Biochemist: Which surface of this bacterial copper-binding protein does the minibinder cover?

The target: MADGPVATGKTVSVPATTSGSKTLHVKMESTKFVPDEVTVETGTTIIWVNEDTVKHNVTSSDGSFQSEDLVKGGAYSFTFREPGTYEYTCTLHPPGMKGTVIVED

The starting binder: QSFYLLFDKDEGTYRITVTKKGKNPQMSITNKEGEQIQFPLKDEDAYNAFRDLLSEKNKKIFDKIYKEMKKILKSGPFKFKNGKYIYDFTIKQ

Structural biologist: Mainly the target strand from Gly73 to Thr79, with neighbouring strands and loops. Binder Gln36 and Gln38 pair backbone to backbone with that strand, while a binder helix lies across the adjoining sheet. All structures and binding effects here are computed, not measured.

Biochemist: Is the effect of S2V+F39M on affinity positive, negative, or null?

Structural biologist: Strongly negative, by prediction. Binder position 2 goes from grazing target Gly73 to grazing Val49, and position 39 still only brushes target Tyr76 and Ser77. Elsewhere, binder Leu53 gains target Ile47, but Phe3 leaves target Val49 and Asp43 loses its hydrogen bond to the target's Thr79 backbone. This variant cannot separate the two mutations.

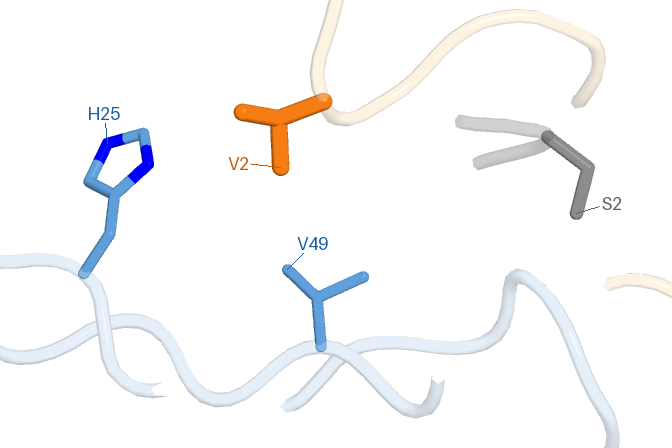
S2V near target His25 and Val49, with the old side chain overlaid in gray, the new one orange and target residues blue. Each close-up shows one of several predicted models, with close polar atoms joined by dashes; the discussion ignores those that don't recur across predictions.

Biochemist: Briefly, what is the expected effect of F3R+L53A?

Structural biologist: It is expected to diminish binding. Binder Phe3 rests against target Val49 and Ala75 and shares a backbone hydrogen bond with Gly73; arginine merely skims target His25. Binder Ala53 loses leucine's contact with that histidine. Both mutations remove hydrophobic packing, the likely cost.

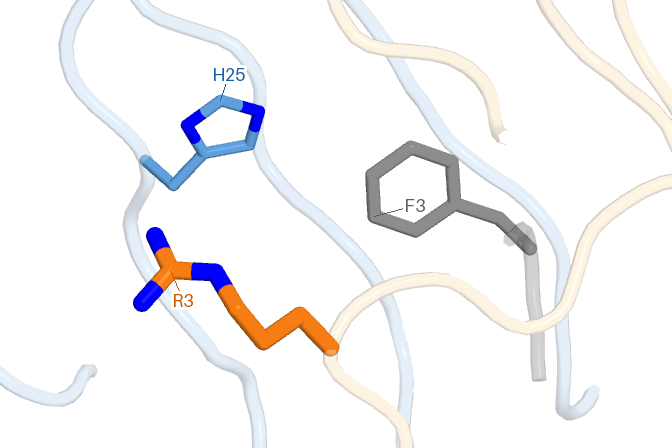
F3R beside target His25, with the old binder overlaid.

Biochemist: Would F3Y+F50R make the binder better?

Structural biologist: Probably not; it looks far worse, and no reliable complex emerges. In the parent, helix residue Phe50 sits among target Ile47, Ala75, Tyr76 and Ser77. Burying a charge there is plausibly costly, though binder Tyr3 may contribute.

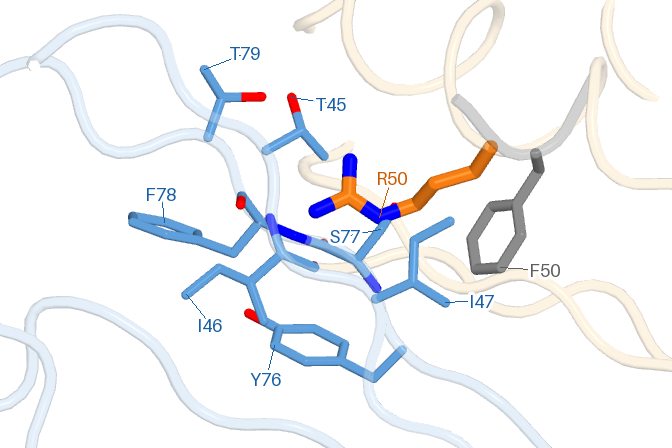
F50R placed on the parent's pose, near target Ile47, Tyr76 and Ser77.

Biochemist: Is K23Y+F50Y positive, negative, or null for affinity?

Structural biologist: Strongly negative in the model. Binder Tyr23 loses lysine's contact with target Ser64, and Tyr50 keeps only target Ile47 and Ala75. Binder Lys21 gains a hydrogen bond to the target's Ser67 backbone, but Asp43 no longer bonds to target Thr79. Perhaps the site around position 50 cannot accommodate even an added hydroxyl.

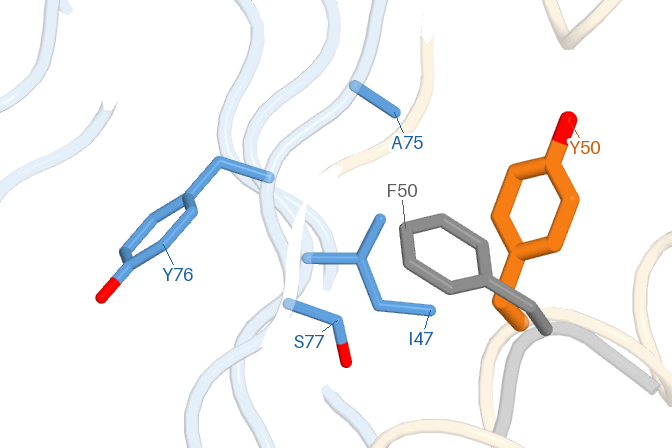
F50Y among target Ile47, Ala75, Tyr76 and Ser77.

Biochemist: What should K23L+L53A do to binding?

Structural biologist: It is expected to weaken it. Binder position 23 trades target Ser64 for Gly63, and Ala53 again loses target His25. Binder Phe3 exchanges target Ala75 for His25, while Tyr4 reaches target Ile47. Both variants containing L53A suffer, which suggests the leucine helps without isolating it.

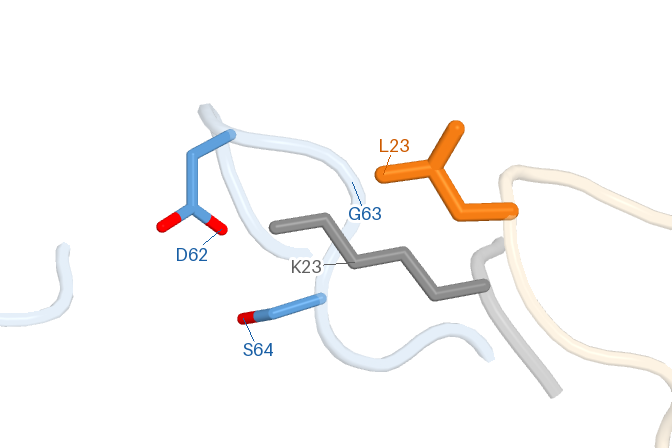
K23L beside target Asp62, Gly63 and Ser64.

Biochemist: Would Q26E+F39Y improve the binder?

Structural biologist: Probably not; it looks much worse. Binder Glu26 still leans on target Tyr76 but loses glutamine's hydrogen bond to it, and Tyr39 only grazes target Ser77. Binder Lys23 loses target Ser64, and Asp43 loses the target's Thr79 backbone. A carboxylate near target Glu68 may be unfavorable, but either mutation could be responsible.

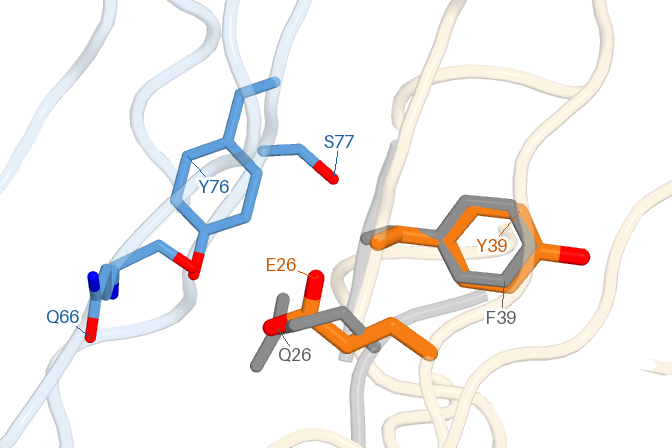
Q26E+F39Y with target Gln66, Tyr76 and Ser77.

Biochemist: Is the effect of S2H+Q38R positive, negative, or null?

Structural biologist: Predicted to be strongly negative, with no trustworthy placement of the binder. The parent's Ser2 hardly meets target Gly73, whereas its Gln38 pairs with target Ala75 and Ser77, bonds to the Glu68 backbone and nestles against Glu68, Leu70 and Tyr76. Arginine may be too long for that niche, although His2 cannot be excluded.

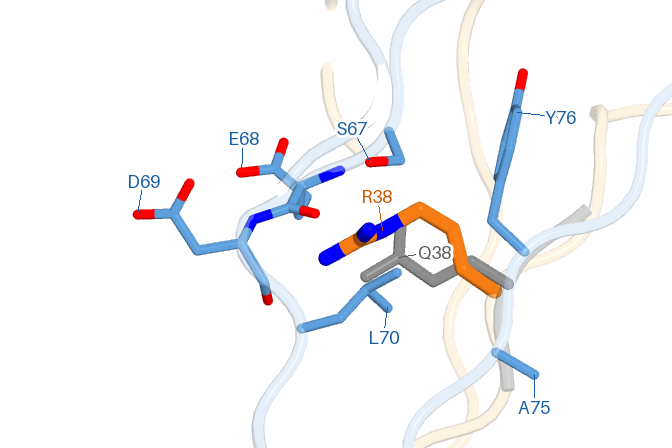
Q38R placed on the parent's pose, near target Glu68, Leu70 and Tyr76.

Biochemist: In short, what is expected of G22S+K23S?

Structural biologist: Essentially no effect on predicted binding, so the parent stays. This binder loop gives up Gly22's faint contacts with target Gly63 and Gln66, and Lys23's with target Ser64. They appear dispensable.

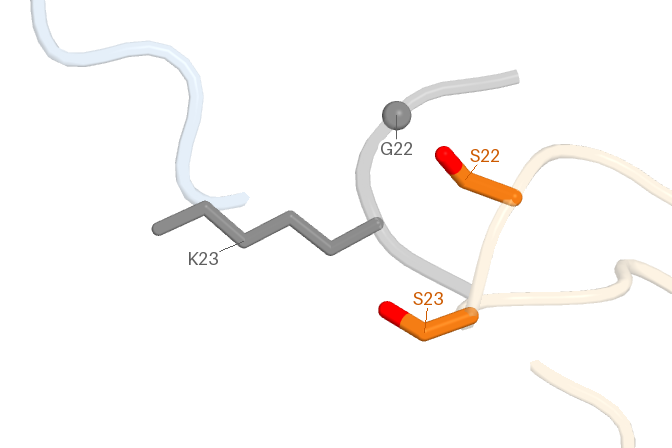
G22S+K23S, with the old binder overlaid.

Biochemist: Would Q26N+N48L make the binder better?

Structural biologist: Probably, yes, and this variant becomes the parent. The binder's shorter Asn26 hydrogen-bonds to the target's Gln66 backbone instead of Tyr76. Binder Lys23 loses target Ser64, and Gln36 its bond to the target's Asp69 backbone. Binder position 48 has no lasting target contact either way, though leucine generally suits a helix better than asparagine. The new bond, a steadier helix or both could explain the gain.

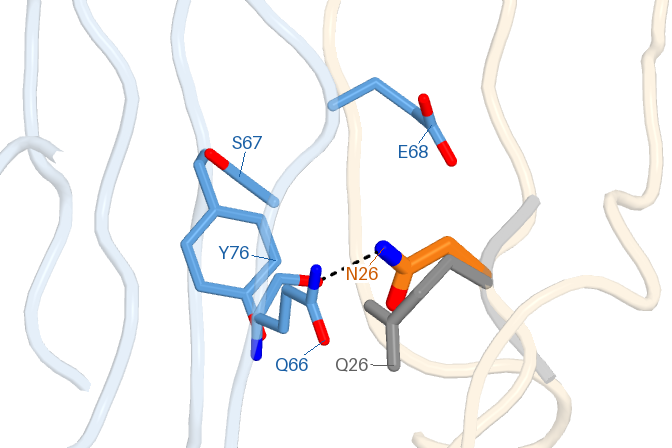
Q26N with target Gln66, Ser67, Glu68 and Tyr76.

Biochemist: Is F78L in the binder positive, negative, or null for affinity?

Structural biologist: Positive, by prediction, and it is carried into the parent. Neither phenylalanine nor leucine at this loop position holds a contact with the target, so the contacts leave the gain unexplained.

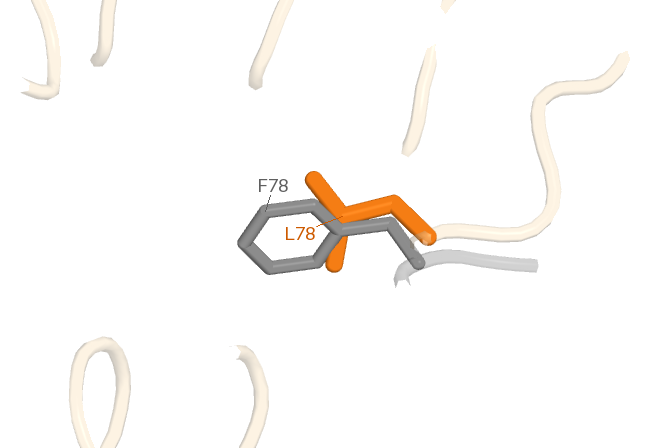
F78L in the binder.

Biochemist: What is the expected effect of D43Y?

Structural biologist: It is expected to diminish binding greatly. Binder loop residue Asp43 hydrogen-bonds to the backbone and side chain of target Thr79 and forms a salt bridge with Arg81. Bulky, neutral tyrosine keeps none of this. The binder shifts and its Ala49 leaves target Ile47, suggesting that the carboxylate is an anchor.

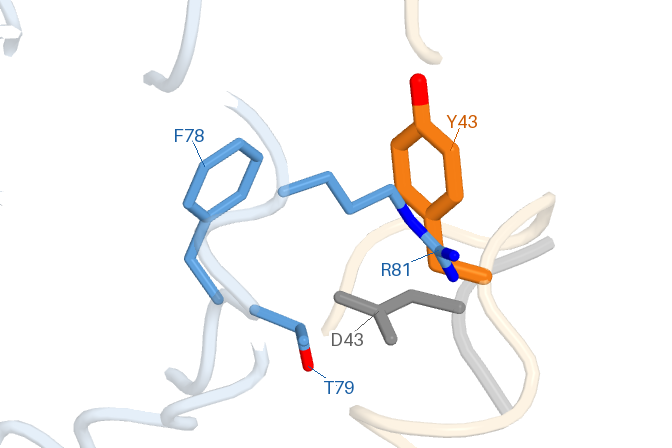
D43Y beside target Phe78, Thr79 and Arg81.

Biochemist: Would F39M+F50I be an improvement?

Structural biologist: Probably not; it looks far worse. Binder Met39 stays marginal to the interface, while Ile50 keeps target Ile47 and Ser77 but loses Ala75 and Tyr76. The binder moves, and despite new contacts at Gln38 and Leu53, its Phe3 loses target Ala75 and its Asp43 the bonds to target Thr79. Branched isoleucine probably cannot replace a broad, flat ring.

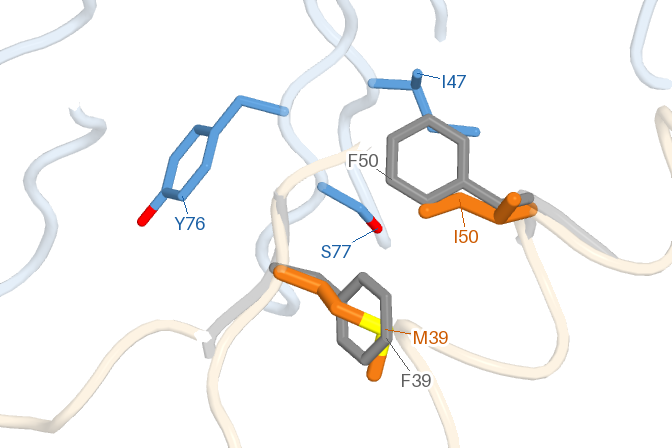
F39M+F50I near target Ile47, Tyr76 and Ser77, with the old binder overlaid.

Biochemist: Is F3L positive, negative, or null?

Structural biologist: Negative for predicted affinity. Binder Leu3 retains target Val49 but loses Ala75 and the backbone bond to Gly73, while Leu53 picks up target His25. Hydrophobicity alone seems insufficient; the ring may hold this loop in position.

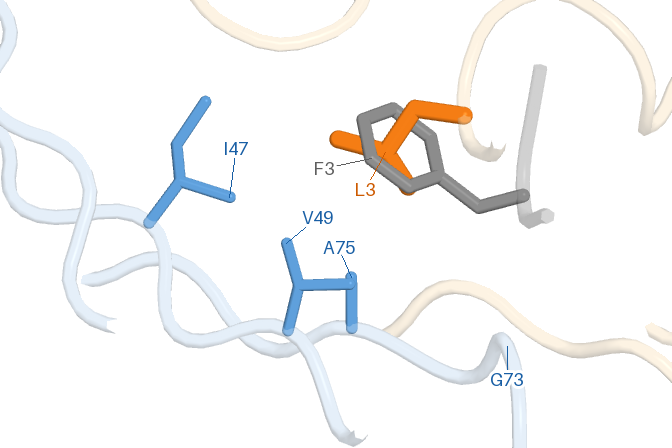
F3L with target Ile47, Val49, Gly73 and Ala75.

Biochemist: What is expected of F39M alone?

Structural biologist: Weaker predicted binding. Both side chains only skim target Tyr76 and Ser77, yet binder Asp43 loses its bonds to target Thr79, and Ala49 leaves target Ile47. New contacts from binder Gln38 to target Asp69 and Leu53 to target His25 do not compensate. Every variant replacing Phe39 disturbs Asp43, so the ring may support that anchor indirectly.

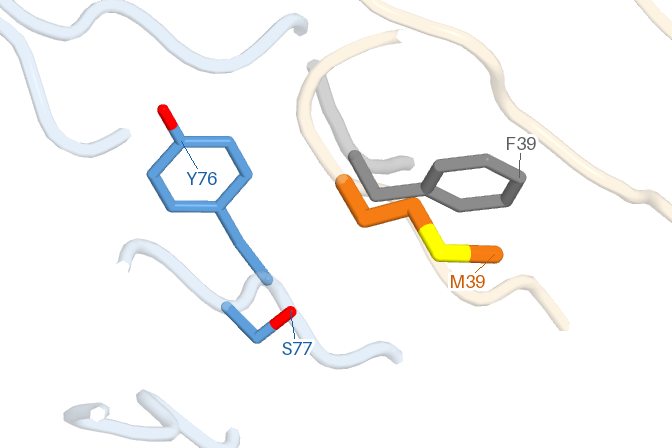
F39M beside target Tyr76 and Ser77.

Biochemist: Would Q36L make the binder better?

Structural biologist: Probably not; it looks worse. Binder Leu36 keeps the backbone pairing with target Ala75 and contact with Leu70, but loses Val71. Binder Gln38 trades target Leu70 for Ser67, and Leu53 gains target His25. Longer, polar glutamine may fit this strand edge better.

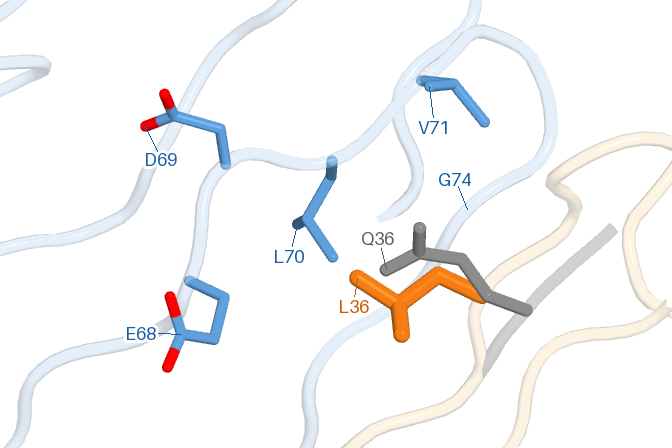
Q36L near target Asp69, Leu70 and Val71.

Biochemist: Is the effect of F39M+E44K positive, negative, or null?

Structural biologist: Negative in the model. Binder Met39 still brushes target Tyr76 and Ser77, and helix position 44 makes no persistent target contact with either charge. Binder Leu53 gains target His25, but Asp43 again loses its bonds to target Thr79. This resembles F39M alone, with no evident rescue by E44K.

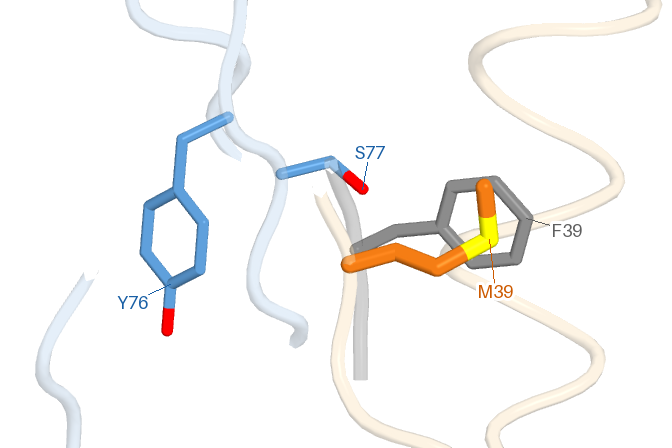
F39M with target Tyr76 and Ser77.

Biochemist: Which design is best overall?

Structural biologist: The one carrying Q26N+N48L+F78L, predicted to be far better than the start, with a confidently modelled interface.

Its sequence: QSFYLLFDKDEGTYRITVTKKGKNPNMSITNKEGEQIQFPLKDEDAYLAFRDLLSEKNKKIFDKIYKEMKKILKSGPLKFKNGKYIYDFTIKQ

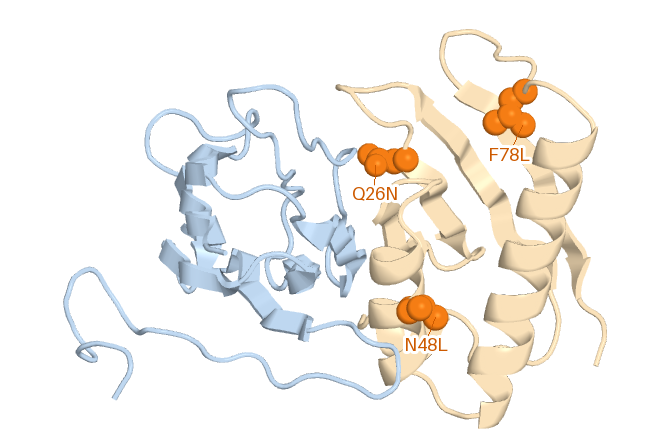
The final complex, target pale blue and binder pale orange, with the side chains changed by Q26N+N48L+F78L as orange spheres.

Biochemist: What does this target want from a binder?

Structural biologist: The predictions favor a strand paired with target Ala75 and Ser77, with glutamine at binder positions 36 and 38. They favor phenylalanine at binder positions 3 and 50, covering target Val49, Ala75 and Ile47, and at 39, apparently as internal support. Binder position 43 does best keeping aspartate for target Thr79 and Arg81. Binder Asn26 and Leu48 are favored as a pair, and Leu78 on its own, while positions 22 and 23 tolerate serine. The predictions argue against replacing those three rings or the anchoring aspartate and, on evidence from paired mutations only, against arginine at binder position 38 or alanine at 53.